Client: The target is a MarR family DNA-binding transcriptional regulator from Sphingomonadales.

Target sequence: MSETVNTLEIAENASRHPASPEFLKLFYPFHYVVGEAMEKSLQGPTLSHHEAVILWMIHSEGPDRKSLPRKEIERLICSWYELGSPAVTKVLKRMATREKPLITILSSADSGREKTVFLTDEGEREVALMMERATHTIDQIIEGWGDKEIKAGLRFLAKVVERVEQFDSGAAV

Starting nanobody: EVQLVESGGGVVQPGGSLRLSCVASRIDVIINAMAWYRQTPGNQRDWLATIQTSGRKYYADSVKGRFTVSRDNAKNTVYLQMNSLRPEDTALYYCRDQDSDYWGQGTLVTVSS

Predicted structure:
Amino acid sequence: MSETVNTLEIAENASRHPASPEFLKLFYPFHYVVGEAMEKSLQGPTLSHHEAVILWMIHSEGPDRKSLPRKEIERLICSWYELGSPAVTKVLKRMATREKPLITILSSADSGREKTVFLTDEGEREVALMMERATHTIDQIIEGWGDKEIKAGLRFLAKVVERVEQFDSGAAV
Amino acid sequence: EVQLVESGGGVVQPGGSLRLSCVASRIDVIINAMAWYRQTPGNQRDWLATIQTSGRKYYADSVKGRFTVSRDNAKNTVYLQMNSLRPEDTALYYCRDQDSDYWGQGTLVTVSS
């Protein structure tokens, strides 16, 4: 089956913008190679993979950088990873019941059923260490690049993420 | 340095609407999480709404359904559309860069008949 070659030719012939096939060709190295390097930097020596992912989600997606609704954590994990709700519950419980807890889970006053996950002081310290490791890795990657090029790249990535969120339910939240 | 300039405040009757603007310089509103807060005299600043870098929006329960945060990346501006205003919405409204803890000077909204 030589479908890969035919698929590339069809995509190029049907493309409305000449950059679309080039964006597609870059998907694998950016998503998997760069993504895994970043996740390893974030995880560091003391966190499990899912603990690091959850801490990062709270920091990066939380409206105050310190808390995120439990349902949002579940939605993001299902979207980004193949981890079901019972497994998310187990990881959150482990994080909340460590000798030095990383999170606290509190009920919302609004519904009583909605729960919000908050970083503890120890959770915030771990996020700070995650940021130090990740930014060190990023500094090595961008070493020698000009500030204008770096800024343009950041704007491009931000615009891509915003557009994709609109496909899903960005307006609904 | 980073500057955030709020505008659009004023006096409005209950049930009315206002649109606040926050023009940013030295940061890009698409790269940073941007938020609106309000403060009444003698009280701490209350969080109202955040627009994340992803475009995802979050609201405090007290304003959900009445207020809408948005941004115009080309103008480097964040907006707060306030509808169905009530006297308890009277406050000084601030724009904040959540990532760098930078604040604007505030714009006054007064809701009274």

Consultant: Every outcome here is a prediction from computed models of the complex, and neither structures nor binding are measured.

Client: Numbering sequentially along each chain, is the nanobody expected to keep, gain or lose binding with I31V/R56G, in CDR1 and CDR2? Neither position has reliable contacts to start from.

Consultant: It is likely to lose binding. Neither this design nor the start docks convincingly, so contacts cannot explain why. The start remains the baseline.

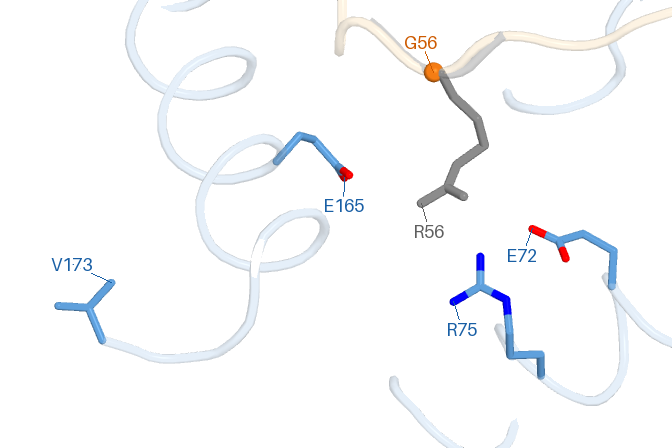
R56G near target E72, R75, E165 and V173, with old side chains gray, new ones orange and target residues blue. Only one of the repeated predictions is pictured each time, with dashes for its possible hydrogen bonds; only those that persist from model to model count as bonds in the text.

Client: True or false: D101N, in CDR3, would favor binding. D101 has no known partner in the baseline.

Consultant: False; predicted binding is about the same. N101 trades a charge for a neutral amide and makes no consistent contact. D101 stays.

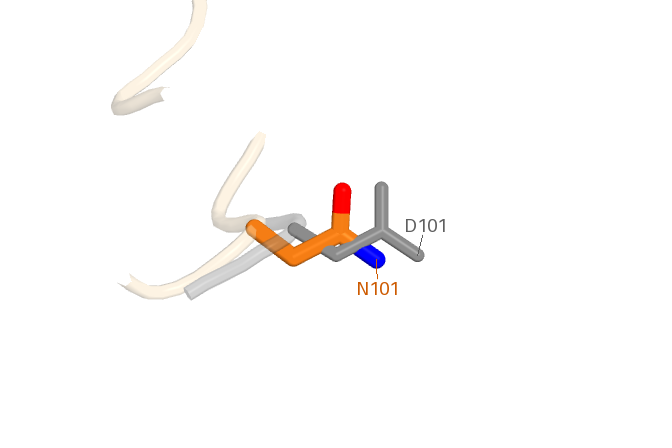
D101N, with no target residue near enough to draw.

Client: T50Q/Q98Y, in CDR2 and CDR3, again with no established contacts: good idea or bad?

Consultant: Neither, as modelled binding holds steady. Both side chains are larger, but the nanobody still finds no dependable placement. The baseline is unchanged.

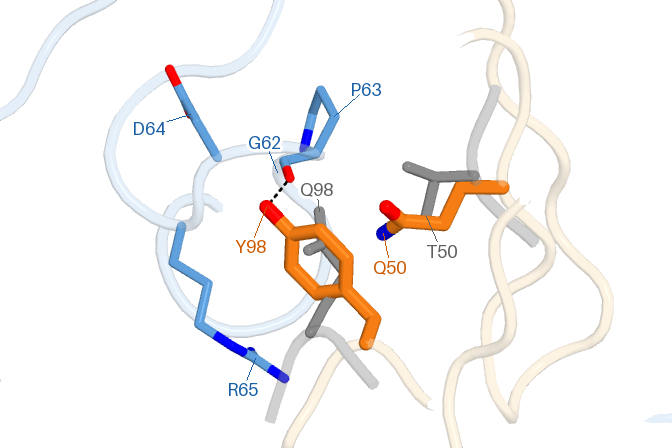
T50Q and Q98Y near target G62, P63, D64 and R65.

Client: Suppose I introduce T50Q/Y58W/Q98Y. Y58, in CDR2, also lacks a defined partner. What happens?

Consultant: Predicted binding increases, and this becomes the baseline. W58 hydrogen-bonds to the backbone of target E61 and rests against P63, L68 and P69. Q50 lies against target P63 and bonds to its backbone, while Y98 meets D64. Only Y58W separates this from the previous design, so it makes the difference in this background. Its broad indole probably suits the nonpolar proline and leucine surface.

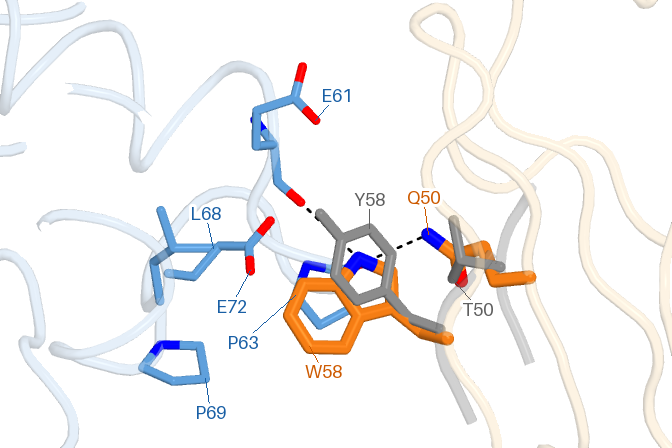
Y58W and T50Q with target E61, P63, L68, P69 and E72.

Client: Does Q52I/Y98F keep, gain or lose binding? Q52, in CDR2, hydrogen-bonds to the backbone of target S60, E61 and G62, and Y98 leans on D64.

Consultant: It likely keeps it. I52 gives up those bonds but touches target E61, and F98 contacts D64 and R65. Added packing may offset the lost polar contacts. Neither substitution is retained.

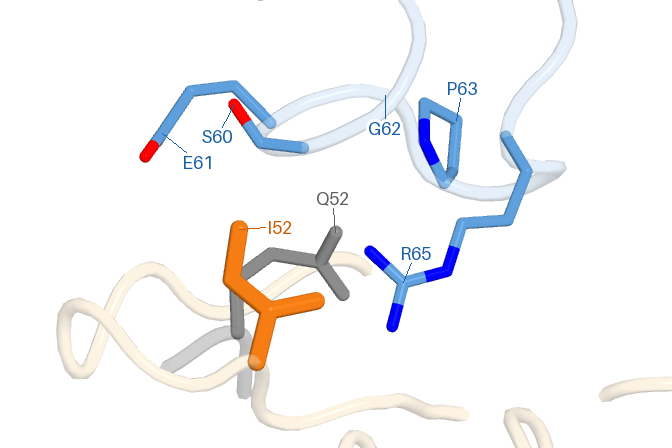
Q52I beside target S60, E61, G62, P63 and R65.

Client: True or false: S54T/Y98S would favor binding. S54, in CDR2, hydrogen-bonds to target E61, and Y98 sits against D64.

Consultant: False; it is predicted to disfavor binding, so the baseline stands. The model no longer places the nanobody reliably. Losing the ring at 98 may remove support, or threonine's extra methyl may fit poorly at 54; this design cannot separate the two.

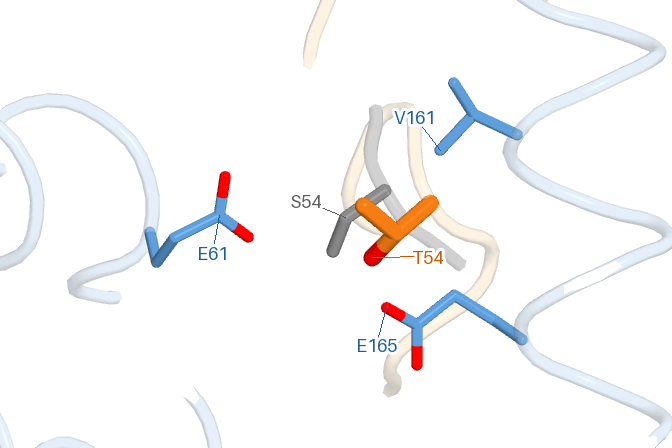
S54T near target E61, V161 and E165.

Client: Is R56P/D99H a good or bad idea? R56 forms a salt bridge with target E72 but lies near the positive R75. D99, in CDR3, pairs with target R65.

Consultant: Neither; computed binding is about level, and the baseline stays. P56 has no lasting contact and H99 only grazes target R65. The binder also loses D28's bridge to target K151 and the bonds from Q50 and Q52 to the P63 and E61 backbones. However, its I31, Y37 and W47 gain contacts with target R155, D64 and P63, respectively. These gains, and relief from repulsion by R75, may compensate.

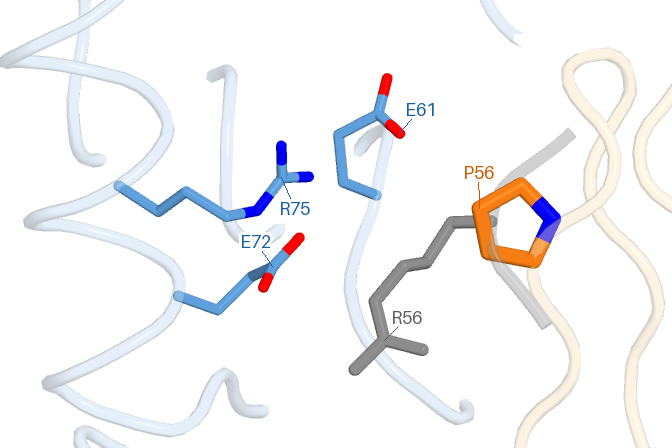
R56P near target E61, E72 and R75.

Client: What happens with T53V? T53, in CDR2, has no regular contact with the target.

Consultant: Predicted binding increases, making this the baseline. The contacts do not explain it: V53 has no steady partner in this model either, and the binder's D28 loses its bridge to target K151. Replacing a hydroxyl with a methyl might influence how the loop sits.

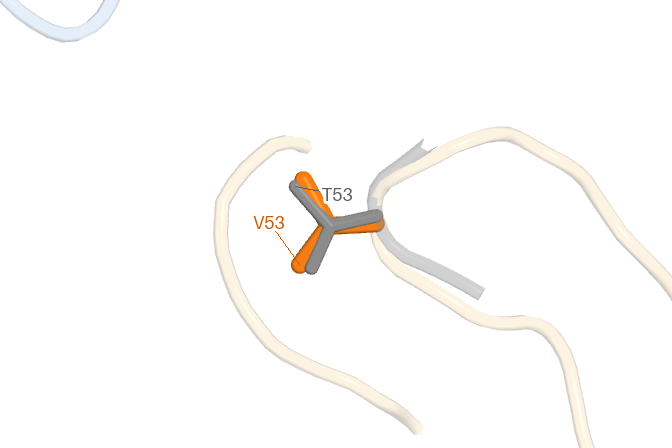
T53V, with no target residue within drawing range.

Client: Should D28E/I30M, both in CDR1, keep, gain or lose binding? D28 has a salt bridge to target R155, and I30 nestles against A158 and K159.

Consultant: It is likely to lose binding, so the baseline is unchanged. E28 keeps the bridge and also lies along target R155, while M30 touches R155, A158 and K159. These added contacts offer no explanation for the decline.

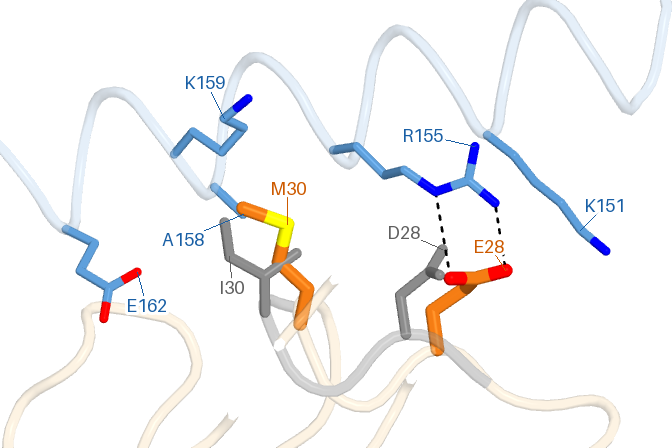
D28E and I30M with target K151, R155, A158, K159 and E162.

Client: True or false: D28E/D99S would favor binding. D28 pairs with target R155, and D99 with R65.

Consultant: True, by prediction, and both enter the baseline. E28 bridges to target R155 and packs along it, whereas S99 only brushes R65. The binder's I31 gains target R155, and framework Y37 touches and hydrogen-bonds to D64. Meanwhile I30 leaves target A158, and Q50 and Q52 lose their bonds to the P63 and E61 backbones. Since D28E also appears in the previous, weaker design, the benefit may come from D99S or the combination.

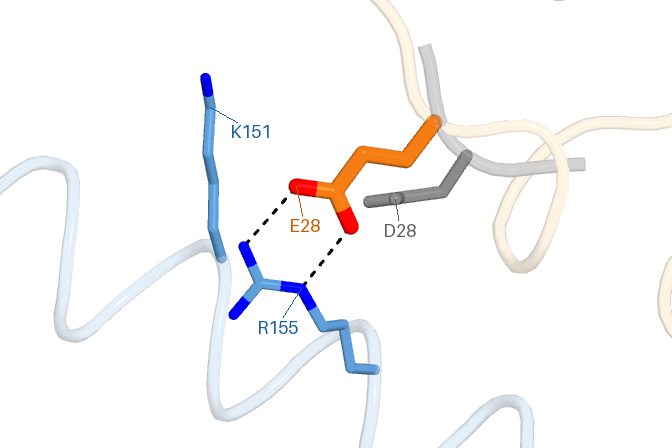
D28E with target K151 and R155.

Client: I30M/S100L: good idea or bad? I30 now rests on target K159, and S100, in CDR3, has no stable contact.

Consultant: Good idea; predicted affinity rises, and this is the new baseline. M30 spans target R155 and K159, where a flexible nonpolar chain could suit their long hydrocarbon stems. L100 has no steady partner. Yet E28 and M30 fared worse together earlier, so the CDR3 context may matter, and methionine cannot take sole credit.

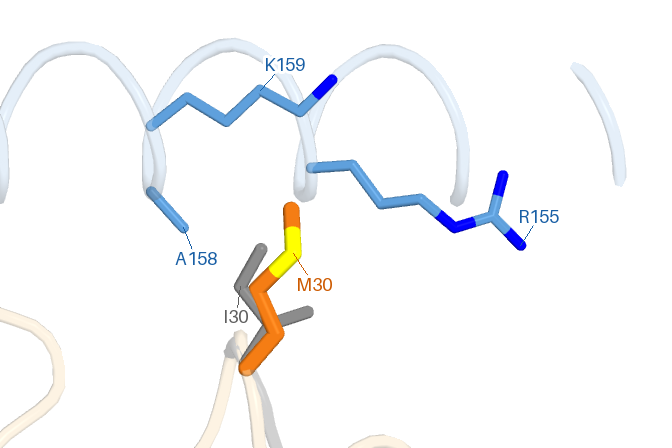
I30M with target R155, A158 and K159.

Client: Suppose I introduce M30Y/V53R. M30 lies on target R155 and K159, and in this baseline V53 touches A158. What happens?

Consultant: Modelled binding decreases, and both substitutions are dropped. Y30 contacts target R155 and A158, R53 forms a salt bridge with E165, and E28 gains one with K151. But E28 and I31 stop packing against target R155, and S54 leaves E165. The bulkier side chains may disturb the fit along this helix more than the new bridges repay.

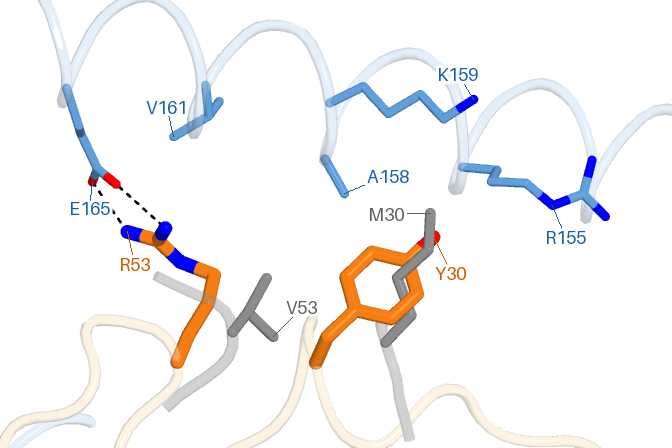
M30Y and V53R with target R155, A158, K159, V161 and E165.

Client: Is E28S/R56S expected to keep, gain or lose binding? E28 lies along target R155 and pairs with its charge; R56 bridges to E72, near R75.

Consultant: It is likely to lose a great deal, and no credible docking remains. The baseline stays. Short, neutral serines cannot replace either salt bridge. Since R56P is tolerated alongside D99H, losing the acid at 28 may matter more, though neither substitution is tested alone.

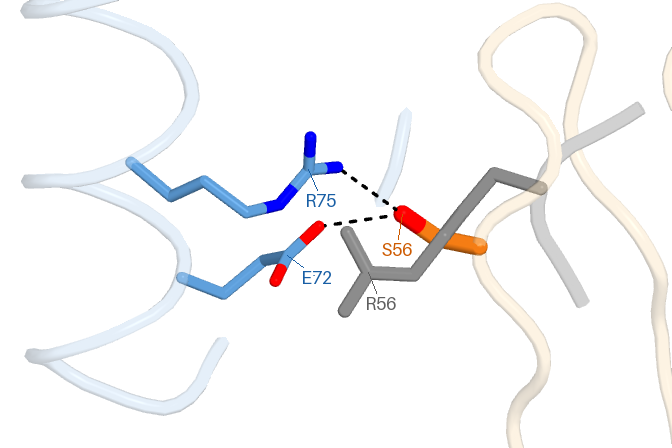
R56S near target E72 and R75.

Client: True or false: I31H/Y98F would favor binding. I31 sits against target L154 and R155. Y98 rests on R65 and shares a backbone hydrogen bond with it.

Consultant: False; predicted binding falls sharply, so neither is kept. F98 preserves both interactions, but H31 touches target A158 instead. The binder's E28 stops packing on target R155, and D101 loses a salt bridge to R65. With Y98F tolerated earlier alongside Q52I, the likelier cause is a polar histidine replacing isoleucine beside target L154.

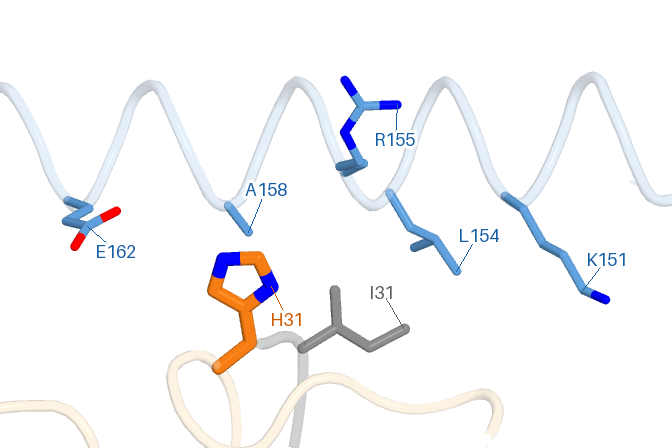
I31H with target K151, L154, R155, A158 and E162.

Client: E28D/Q50T/Y98L: good idea or bad? E28 packs and pairs with target R155. Q50 touches P63 and bonds to the G62 and D64 backbones, while Y98 has its packing and backbone bond with R65.

Consultant: Bad idea; computed binding drops steeply, and the baseline holds. D28 keeps only the salt bridge, T50 touches target P63 and bonds to its backbone, and L98 touches R65 without the hydrogen bond. Framework Y37 loses its bond to target D64, and W47 its packing there. Q52 switches from the target's S60 backbone to those of E61 and G62. Smaller side chains probably loosen the hold on this loop, but no single substitution can be blamed.

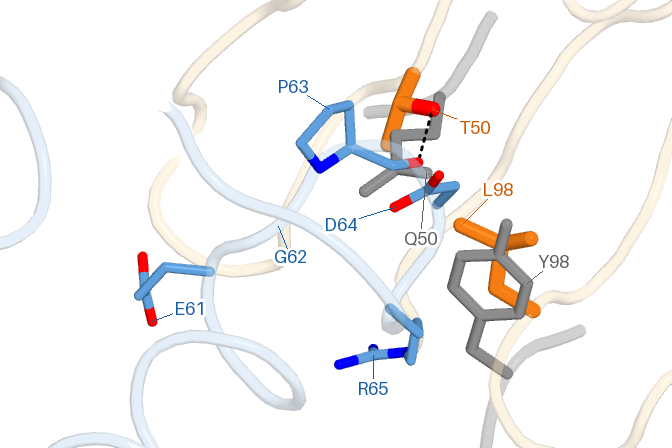
Q50T and Y98L with target E61, G62, P63, D64 and R65.

Client: Which design is best overall?

Consultant: The baseline carrying D28E/I30M/T50Q/T53V/Y58W/Q98Y/D99S/S100L. It is predicted to bind far better than the start, with a confidently modelled interface.

Its sequence: EVQLVESGGGVVQPGGSLRLSCVASRIEVMINAMAWYRQTPGNQRDWLAQIQVSGRKWYADSVKGRFTVSRDNAKNTVYLQMNSLRPEDTALYYCRDYSLDYWGQGTLVTVSS

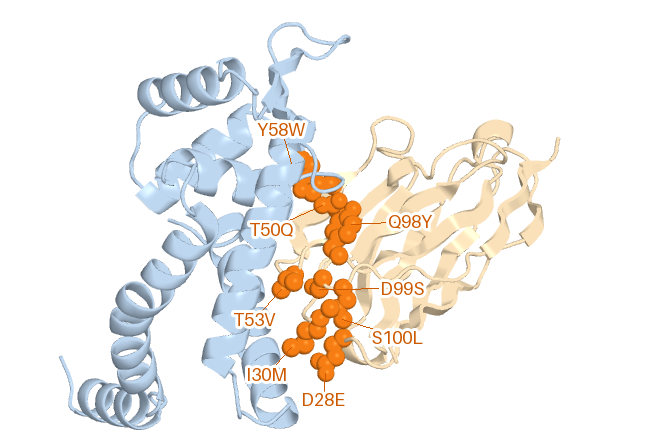
The whole final complex, with the target pale blue, the binder pale orange and side chains that differ from the start as orange spheres.

Client: What does this target want from a binder?

Consultant: The predictions favor gripping two regions. Around the target's G62–R65 loop and the adjoining L68 and P69, they favor tryptophan at binder position 58, glutamine at 50 for backbone hydrogen bonds, and an aromatic ring at 98 against R65. Framework Y37 and W47 support that grip at target D64, and D101 pairs with R65.

Along the target's K151–E165 helix, they favor an acid at binder position 28 for R155, isoleucine at 31 against L154, and modest nonpolar side chains at 30 and 53. Framework R71 adds a salt bridge to target E162. S99 and L100 arrive in improved designs, but their individual roles are unclear.

The predictions argue against histidine at 31, bulky residues at both 30 and 53, stripping the charges from 28 and 56 together, and combinations that remove the ring at 98. Most of these lessons come from grouped substitutions, and extra contacts alone do not guarantee better predicted binding.